# Reading a Binder Interface, Edit by Edit: A Minibinder Against a DUF2795 Domain

The target is a DUF2795 domain-containing protein from Nitrososphaerota, and the binder is a 63-residue minibinder. Every structure and every outcome below came from a prediction model; nothing was measured at the bench.

Target sequence: MYLDAARMEKFIKKGDLPPVTSSYGIDSLAEVLRDAVFPITKNELVKKHGWKLIDIDLKTRVPASVVLKQLRKESYRSINDVLAELRRRFETQE

Starting binder sequence: SFEMTEEDFLEALDGGLDQLLDSIESGEAKDPETLREAIDAFRAFTRQSTEEYMEQLRRRAQQ

Predicted complex (target, then binder):
Amino acid sequence: MYLDAARMEKFIKKGDLPPVTSSYGIDSLAEVLRDAVFPITKNELVKKHGWKLIDIDLKTRVPASVVLKQLRKESYRSINDVLAELRRRFETQE
Amino acid sequence: SFEMTEEDFLEALDGGLDQLLDSIESGEAKDPETLREAIDAFRAFTRQSTEEYMEQLRRRAQQ
């Protein structure tokens, strides 16, 4: 899902950046990982998908790597395994 | 908890550029329209990543 330069310019002029995904929090992460091929290692997940921006909330966007680097296992069998481990991080503010 | 460091920001830009280069080298973006779309997507990604990082720096400077 891509925004063209003209649409981006309108949003920047108003002081707010448009969202990069259609969801927030863990659902935004799920959206950017939907094309990941499993099984996959943590290192490969970060390498191939970590650059993609996710929308934490209305004010905050980060590369998925900020969250994916917090994964503790060496490898994952499915997207659900990744999301299940990270769900607590999105529910815990500290 | 979701703070983007300078290292995170630079790694994301490198990752996006690597993905663009991979699309060109693999032939996925060989026709002019697909190539333009890939370049526009990278430009938008770069702008958005930079604005987010700058906003985080502004917030830190005000604390």

The target site combines several kinds of surface. Its helices offered Met8, Ile12, Lys47, Lys48, Val66, Val67, Lys69, Arg89 and Phe90. Its strands offered Leu53, Ile56, Thr60, Arg61, Val62 and Pro63, and its loops offered Tyr2, Gly15, Leu17, Pro18, Val20, Trp51 and Lys59. Greasy patches therefore lay beside positive charges.

The starting binder met this surface with an N-terminal loop and two helices. In the loop, binder Phe2 lay against target Ile56, Val67 and Phe90, and binder Met4 against target Pro63. On helix 1, binder Asp8 and Glu11 formed salt bridges with target Lys69. On helix 2, binder Phe45 covered target Trp51 and Leu53, while binder Glu52 paired with target Arg61.

In each round, one or more edits were made to the parent sequence, meaning the best design so far. Try to guess each result before reading on.

## Round 1: E11Q

The edit E11Q, on helix 1, left predicted affinity essentially unchanged, and the parent sequence was kept. Binder Glu11 had formed a salt bridge with target Lys69. Gln11 has no charge, so that bridge disappeared, leaving only a loose approach to target Ser65. A likely reading is that this one salt bridge added little to the prediction while binder Asp8 still paired with the same lysine.

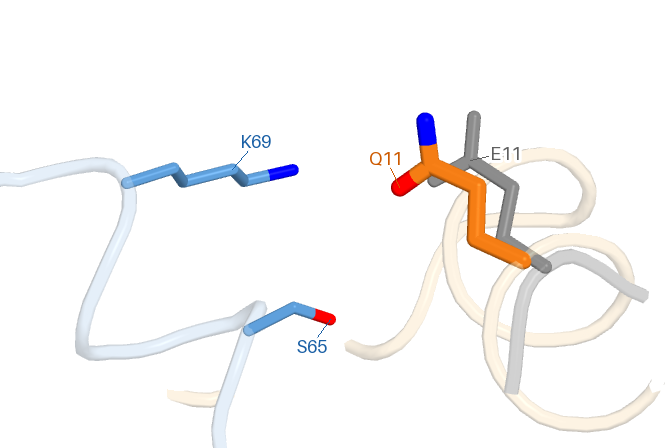
E11Q, with the old side chain in gray, the new one in orange, and target residues Ser65 and Lys69 in blue. Only one of the repeated predictions is pictured each time, with dashes for its possible hydrogen bonds; some don't hold up in repeat predictions, and the text doesn't count them.

## Round 2: A12E

The edit A12E, one position along helix 1, was predicted to bind far more weakly and was not carried forward. Binder Ala12 had rested its small side chain against target Pro63. With Glu12, the model could no longer place the binder with confidence, so no new contacts can be read. Glutamate is larger than alanine and charged, which probably suited a snug spot beside a proline poorly.

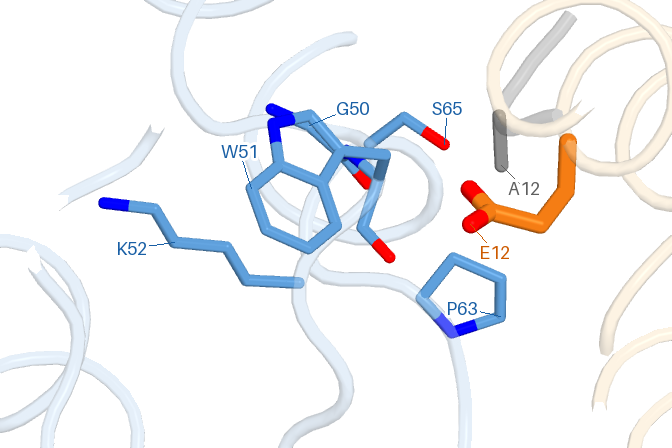
A12E, shown with target residues Gly50, Trp51, Lys52, Pro63 and Ser65.

## Round 3: F45H

The edit F45H, on helix 2, brought a large predicted gain, and His45 joined the parent sequence. Binder Phe45 had covered target Trp51 and Leu53, and His45 touched the same two residues. The contact list therefore does not explain the size of the gain. One possibility is that histidine suited this spot because it kept an aromatic ring while being more polar than phenylalanine.

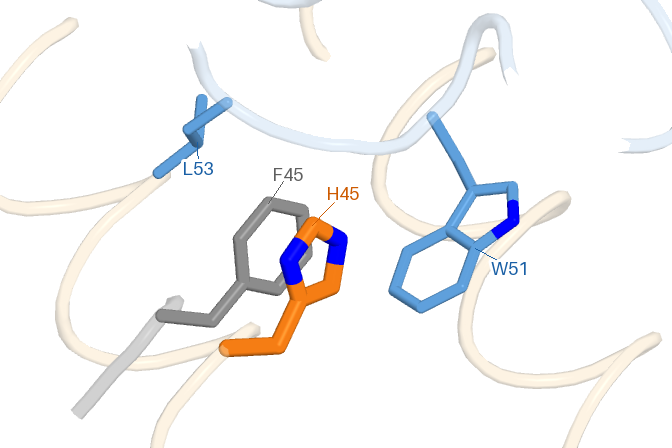
F45H, shown with target residues Trp51 and Leu53.

## Round 4: D8Q, E11H and E52Q

Together, D8Q, E11H and E52Q far underperformed the parent sequence in silico, and all three were dropped. Binder Asp8 and Glu11 had both formed salt bridges with target Lys69, and Asp8 had also touched target Val66. Binder Glu52 had hydrogen-bonded to the backbone of target Arg61. The edited binder had no reliable placement. Losing both acidic partners of Lys69 at once may have mattered, but the round cannot separate the three edits.

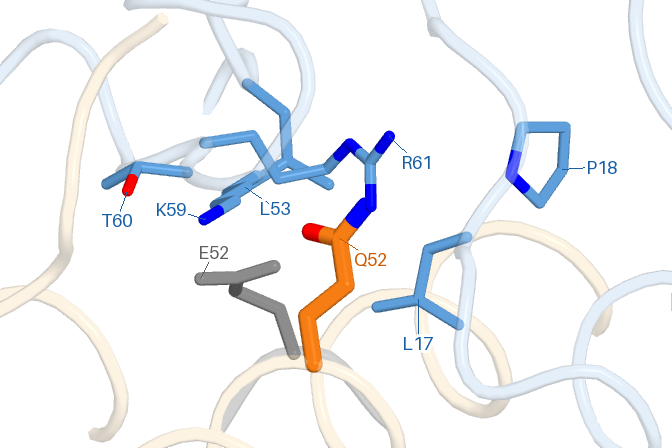
E52Q, with the variant laid onto the earlier design's pose, near target residues Leu17, Pro18, Leu53, Lys59, Thr60 and Arg61.

## Round 5: F2R and M4L

The pair F2R and M4L, both in the N-terminal loop, produced a large predicted loss, so the parent sequence stood. Binder Phe2 had sat among target Ile56, Val67 and Phe90, and binder Met4 had touched target Pro63. The model gave no trustworthy pose for the variant. F2R put a positive charge where an aromatic ring had met a mostly greasy patch, a plausible source of trouble. M4L swapped one hydrophobic residue for another, but its own effect was not isolated.

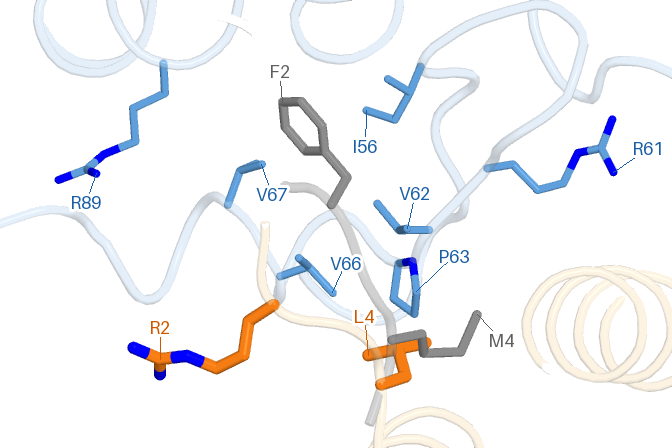
F2R and M4L, with the variant laid onto the earlier design's pose, near target residues Ile56, Arg61, Val62, Pro63, Val66, Val67 and Arg89.

## Round 6: D22E and E51R

With D22E on helix 1 and E51R on helix 2, predicted affinity was higher, and both edits entered the parent sequence. Binder Asp22 had made no steady contact, and Glu22 only came near target Lys47. Binder residue 51 rested on target Leu17 both before and after the change. Elsewhere, binder His45 gained a hydrogen bond to the backbone of target Trp51, and binder Arg59 gained one to target Thr60. These new bonds may have helped, though the contacts do not show which edit was responsible.

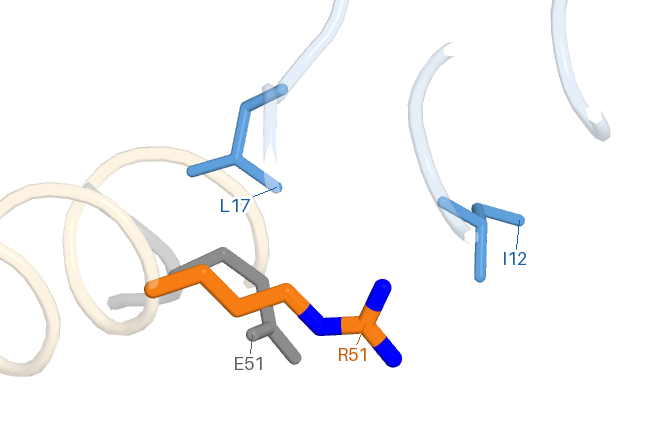
E51R, shown with target residues Ile12 and Leu17.

## Round 7: Q19S and Q62A

Q19S on helix 1 and Q62A near the C-terminus made no real difference to the prediction, and neither was kept. Binder Gln19 had lain against target Trp51, and the shorter Ser19 still did. Residue 62 had no steady contact in either form. The hydrogen bond from binder His45 to the backbone of Trp51 was lost, yet the outcome held level. Position 19 thus appeared to tolerate a small polar residue, at least alongside Q62A.

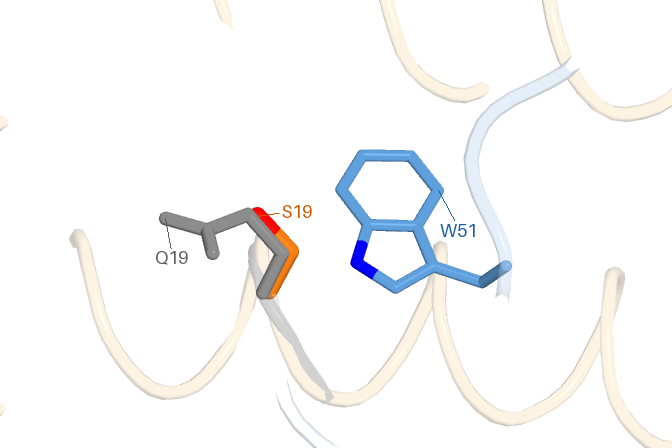
Q19S, with the old binder laid onto the new pose, beside target residue Trp51.

## Round 8: E11Q, A12S and G15T

The helix 1 trio E11Q, A12S and G15T was predicted to bind far more weakly, leaving the parent sequence in place. Binder Glu11 had paired with target Lys69, Ala12 had touched target Pro63, and Gly15 had only skimmed target Trp51. No dependable pose emerged for the variant. E11Q alone had been neutral in the starting design, which makes A12S, G15T or the combination more suspect. The contacts cannot decide among them.

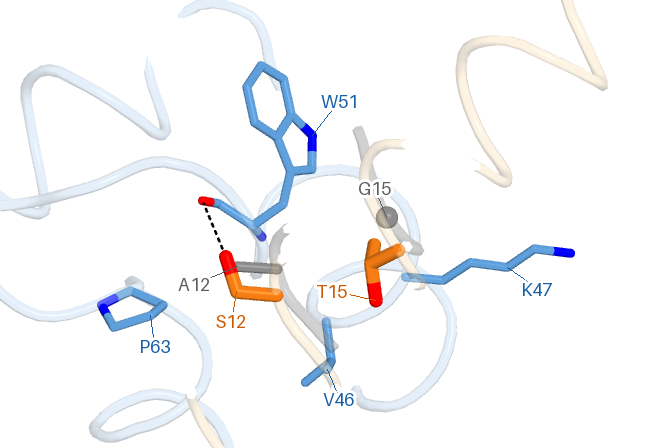
A12S and G15T, shown with target residues Val46, Lys47, Trp51 and Pro63.

## Round 9: A12I and E55L

A12I on helix 1 and E55L on helix 2 led to a large predicted loss, and the parent sequence did not change. This time the variant could be placed, and both new side chains found contacts: Ile12 touched target Trp51 and Pro63, and Leu55 touched target Leu17. Other contacts vanished, however. Binder Asp8 left target Val66, Glu52 lost its hydrogen bond to the backbone of target Arg61, and Arg59 lost its bond to target Thr60. Perhaps the bulkier side chains gained local contact at the expense of their neighbors.

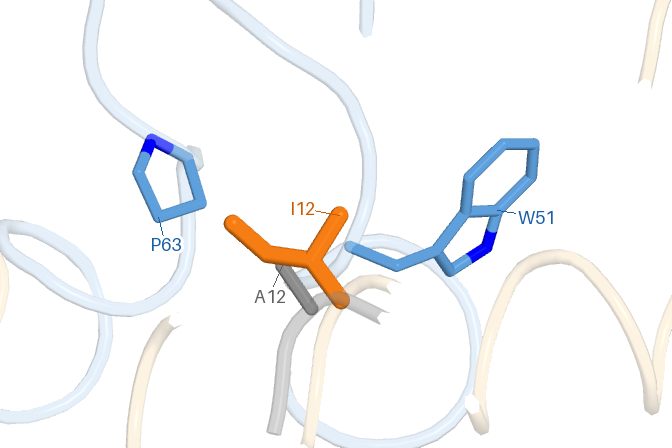
A12I, shown with target residues Trp51 and Pro63.

## Round 10: Q19L and H45I

Q19L and H45I, one on each helix, fell far below the parent sequence in predicted affinity and were set aside. Binder Gln19 had rested on target Trp51. Binder His45 had touched the same tryptophan and hydrogen-bonded to its backbone. No believable pose was returned. Isoleucine has neither an aromatic ring nor a side chain able to hydrogen-bond, so H45I may have removed what histidine supplied, though Q19L could share the blame.

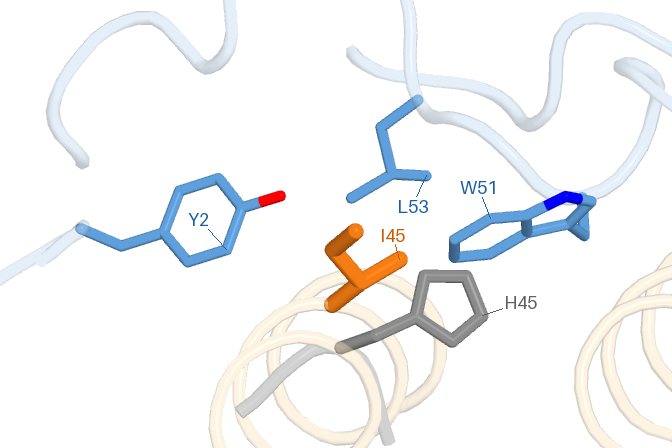
H45I, shown with target residues Tyr2, Trp51 and Leu53.

## Round 11: F2K and R59E

F2K in the loop and R59E near the end of helix 2 were together predicted to bind much more weakly, so neither was adopted. Binder Phe2 had nestled among target Ile56, Val67, Arg89, Phe90 and Gln93. Binder Arg59 had hydrogen-bonded to target Thr60 and to the backbone of target Lys59. The model lost its confidence in the placement. As with F2R, a positive charge replaced an aromatic ring beside greasy residues, which probably hurt, but R59E was changed too.

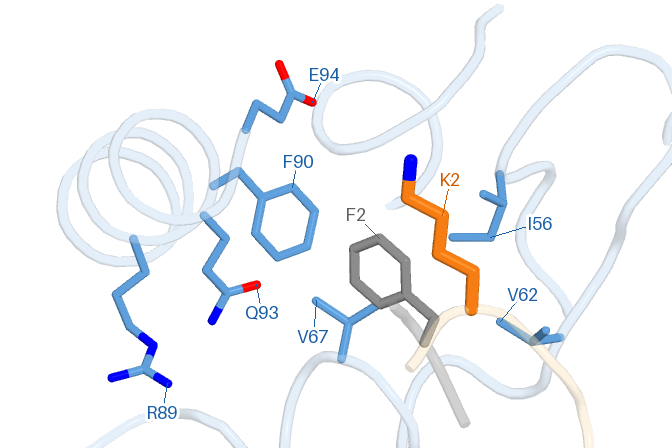
F2K, shown with target residues Ile56, Val62, Val67, Arg89, Phe90, Gln93 and Glu94.

## Round 12: E11F and E52R

E11F and E52R gave a plain predicted loss, and the parent sequence was retained. Phe11 made many new contacts, with target Val46, Lys47, Gly50, Trp51 and Ser65, but the salt bridge from Glu11 to target Lys69 was gone. Binder Glu7 formed a replacement as the whole pose shifted. Binder Glu52 had paired with target Arg61, whereas Arg52 only hovered near it. Placing two positive charges close together is a likely part of the cost.

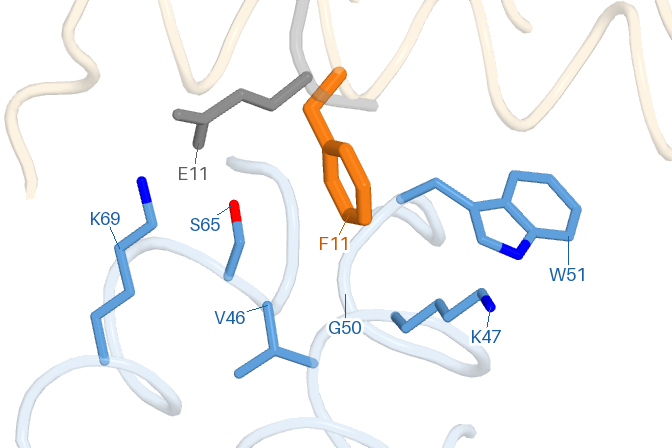
E11F, shown with target residues Val46, Lys47, Gly50, Trp51, Ser65 and Lys69.

## Round 13: G16R and A41E

G16R on helix 1 and A41E on helix 2 outperformed the parent sequence in silico, and both were carried forward. Binder Gly16, which has no side chain, had only grazed target Trp51, while Arg16 lay firmly against it. Residue 41 made no steady target contact as either alanine or glutamate. The new cover over Trp51 may have contributed, although A41E was not tested separately.

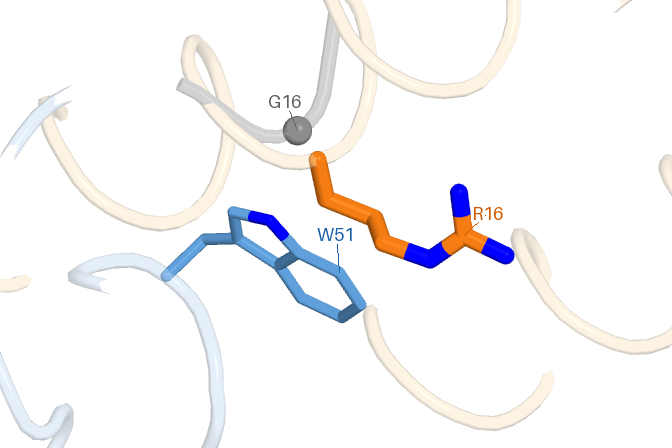
G16R, shown beside target residue Trp51.

## Round 14: E11F, R16L and A44L

The combination of E11F, R16L and A44L suffered a large predicted loss and was discarded. Phe11 again spread over target Val46, Lys47, Gly50, Trp51 and Ser65. Leu16 still touched Trp51, and Leu44 gained target Pro18. But the pose shifted, and two salt bridges disappeared: binder Glu11 with target Lys69, and binder Glu52 with target Arg61. Those lost charge pairs may have outweighed the added greasy contact.

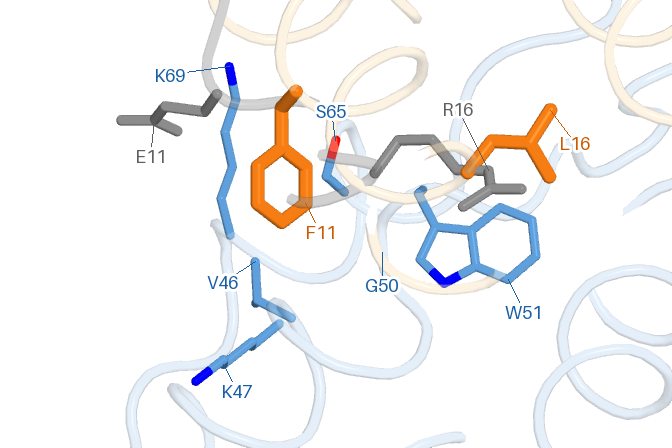
E11F and R16L, shown with target residues Val46, Lys47, Gly50, Trp51, Ser65 and Lys69.

## Round 15: E52L

The lone edit E52L, on helix 2, was predicted to bind more weakly, and Glu52 stayed in the parent sequence. Glu52 had formed a salt bridge with target Arg61, hydrogen-bonded to its backbone and touched target Leu17. Leu52 still lay against Arg61 and gained target Leu53. It cannot pair with a positive charge, however, which probably explains some of the loss. Hydrogen bonds from binder Gln48 to the backbone of target Pro18, and from binder Arg59 to that of target Lys59, also went missing.

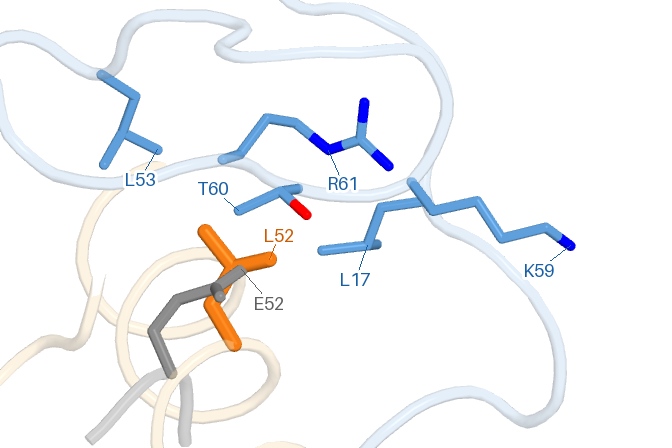
E52L, shown with target residues Leu17, Leu53, Lys59, Thr60 and Arg61.

## Round 16: Q19H, Q48E and E52A

Q19H, Q48E and E52A together earned a predicted gain, and all three entered the parent sequence. Binder Gln19 had only brushed target Trp51, while His19 rested against it. Glu48 touched target Tyr2 and Val20 and formed a salt bridge with target Arg61, the residue Glu52 had previously paired with. Ala52 kept a smaller contact with Arg61. The acidic partner for Arg61 had in effect moved from position 52 to 48, which may be why losing Glu52 was tolerated here.

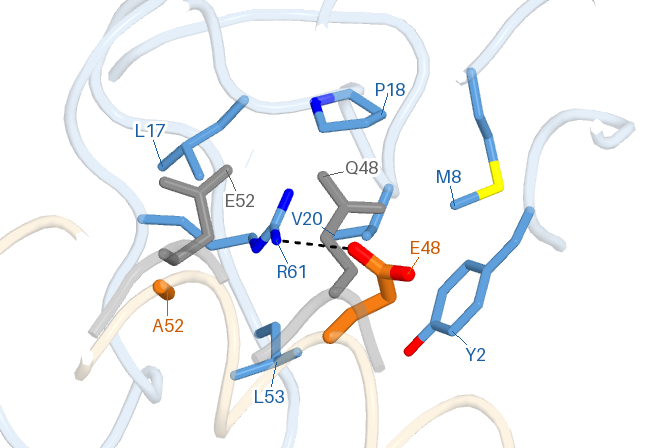
Q48E and E52A, shown with target residues Tyr2, Met8, Leu17, Pro18, Val20, Leu53 and Arg61.

## Round 17: F2K and A12F

F2K and A12F were predicted to bind far more weakly than the parent sequence, which remained unchanged. Binder Phe2 had sat among target Ile56, Val67, Arg89 and Phe90, and binder Ala12 against target Pro63. The variant had no secure placement. Lysine again brought charge to a largely greasy patch, and phenylalanine brought bulk to a spot held by alanine. Either could have contributed.

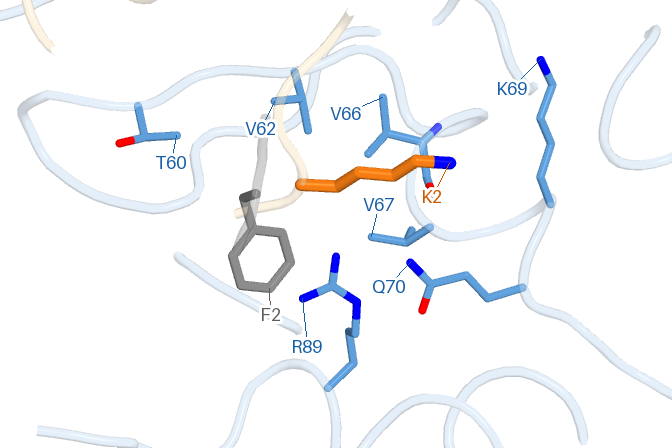
F2K, with the variant laid onto the earlier design's pose, near target residues Thr60, Val62, Val66, Val67, Lys69, Gln70 and Arg89.

## The final design

The best design was the parent sequence after Round 16. It carried G16R, Q19H, D22E, A41E, F45H, Q48E, E51R and E52A, and was predicted to bind far more tightly than the starting binder.

Final binder sequence: SFEMTEEDFLEALDGRLDHLLESIESGEAKDPETLREAIDEFRAHTRESTRAYMEQLRRRAQQ

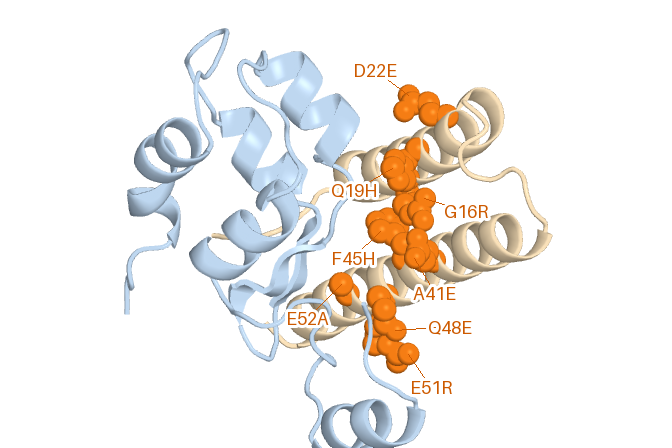
The whole final complex, with the target in pale blue, the binder in pale orange, and side chains that differ from the start as orange spheres.

## What this target wants from a binder

The predictions favor an aromatic residue at binder position 2, among target Ile56, Val67 and Phe90. Lysine or arginine there accompanied a large loss every time, though always with a second edit.

At position 12, they favor small alanine against target Pro63. Glutamate failed in silico on its own; serine, isoleucine and phenylalanine did so only in combinations.

Target Trp51 is best covered from several positions. Histidine at 45 has the clearest support, since F45H was tested alone. Arginine at 16 and histidine at 19 arrived in favorable groups, so their individual value is less certain.

Target Lys69 and Arg61 call for acidic partners. Asp8 and Glu11 serve Lys69, but Glu11 alone appeared replaceable by glutamine. For Arg61, the predictions favor glutamate at 52 when 48 is glutamine, or glutamate at 48 with alanine at 52. Leucine at 52 without such a replacement was unfavorable.

Finally, the predictions advise against judging an edit by its new contacts alone. Phe11, Ile12 and Leu52 all gained greasy contacts in variants that lost predicted affinity, as hydrogen bonds or salt bridges disappeared elsewhere.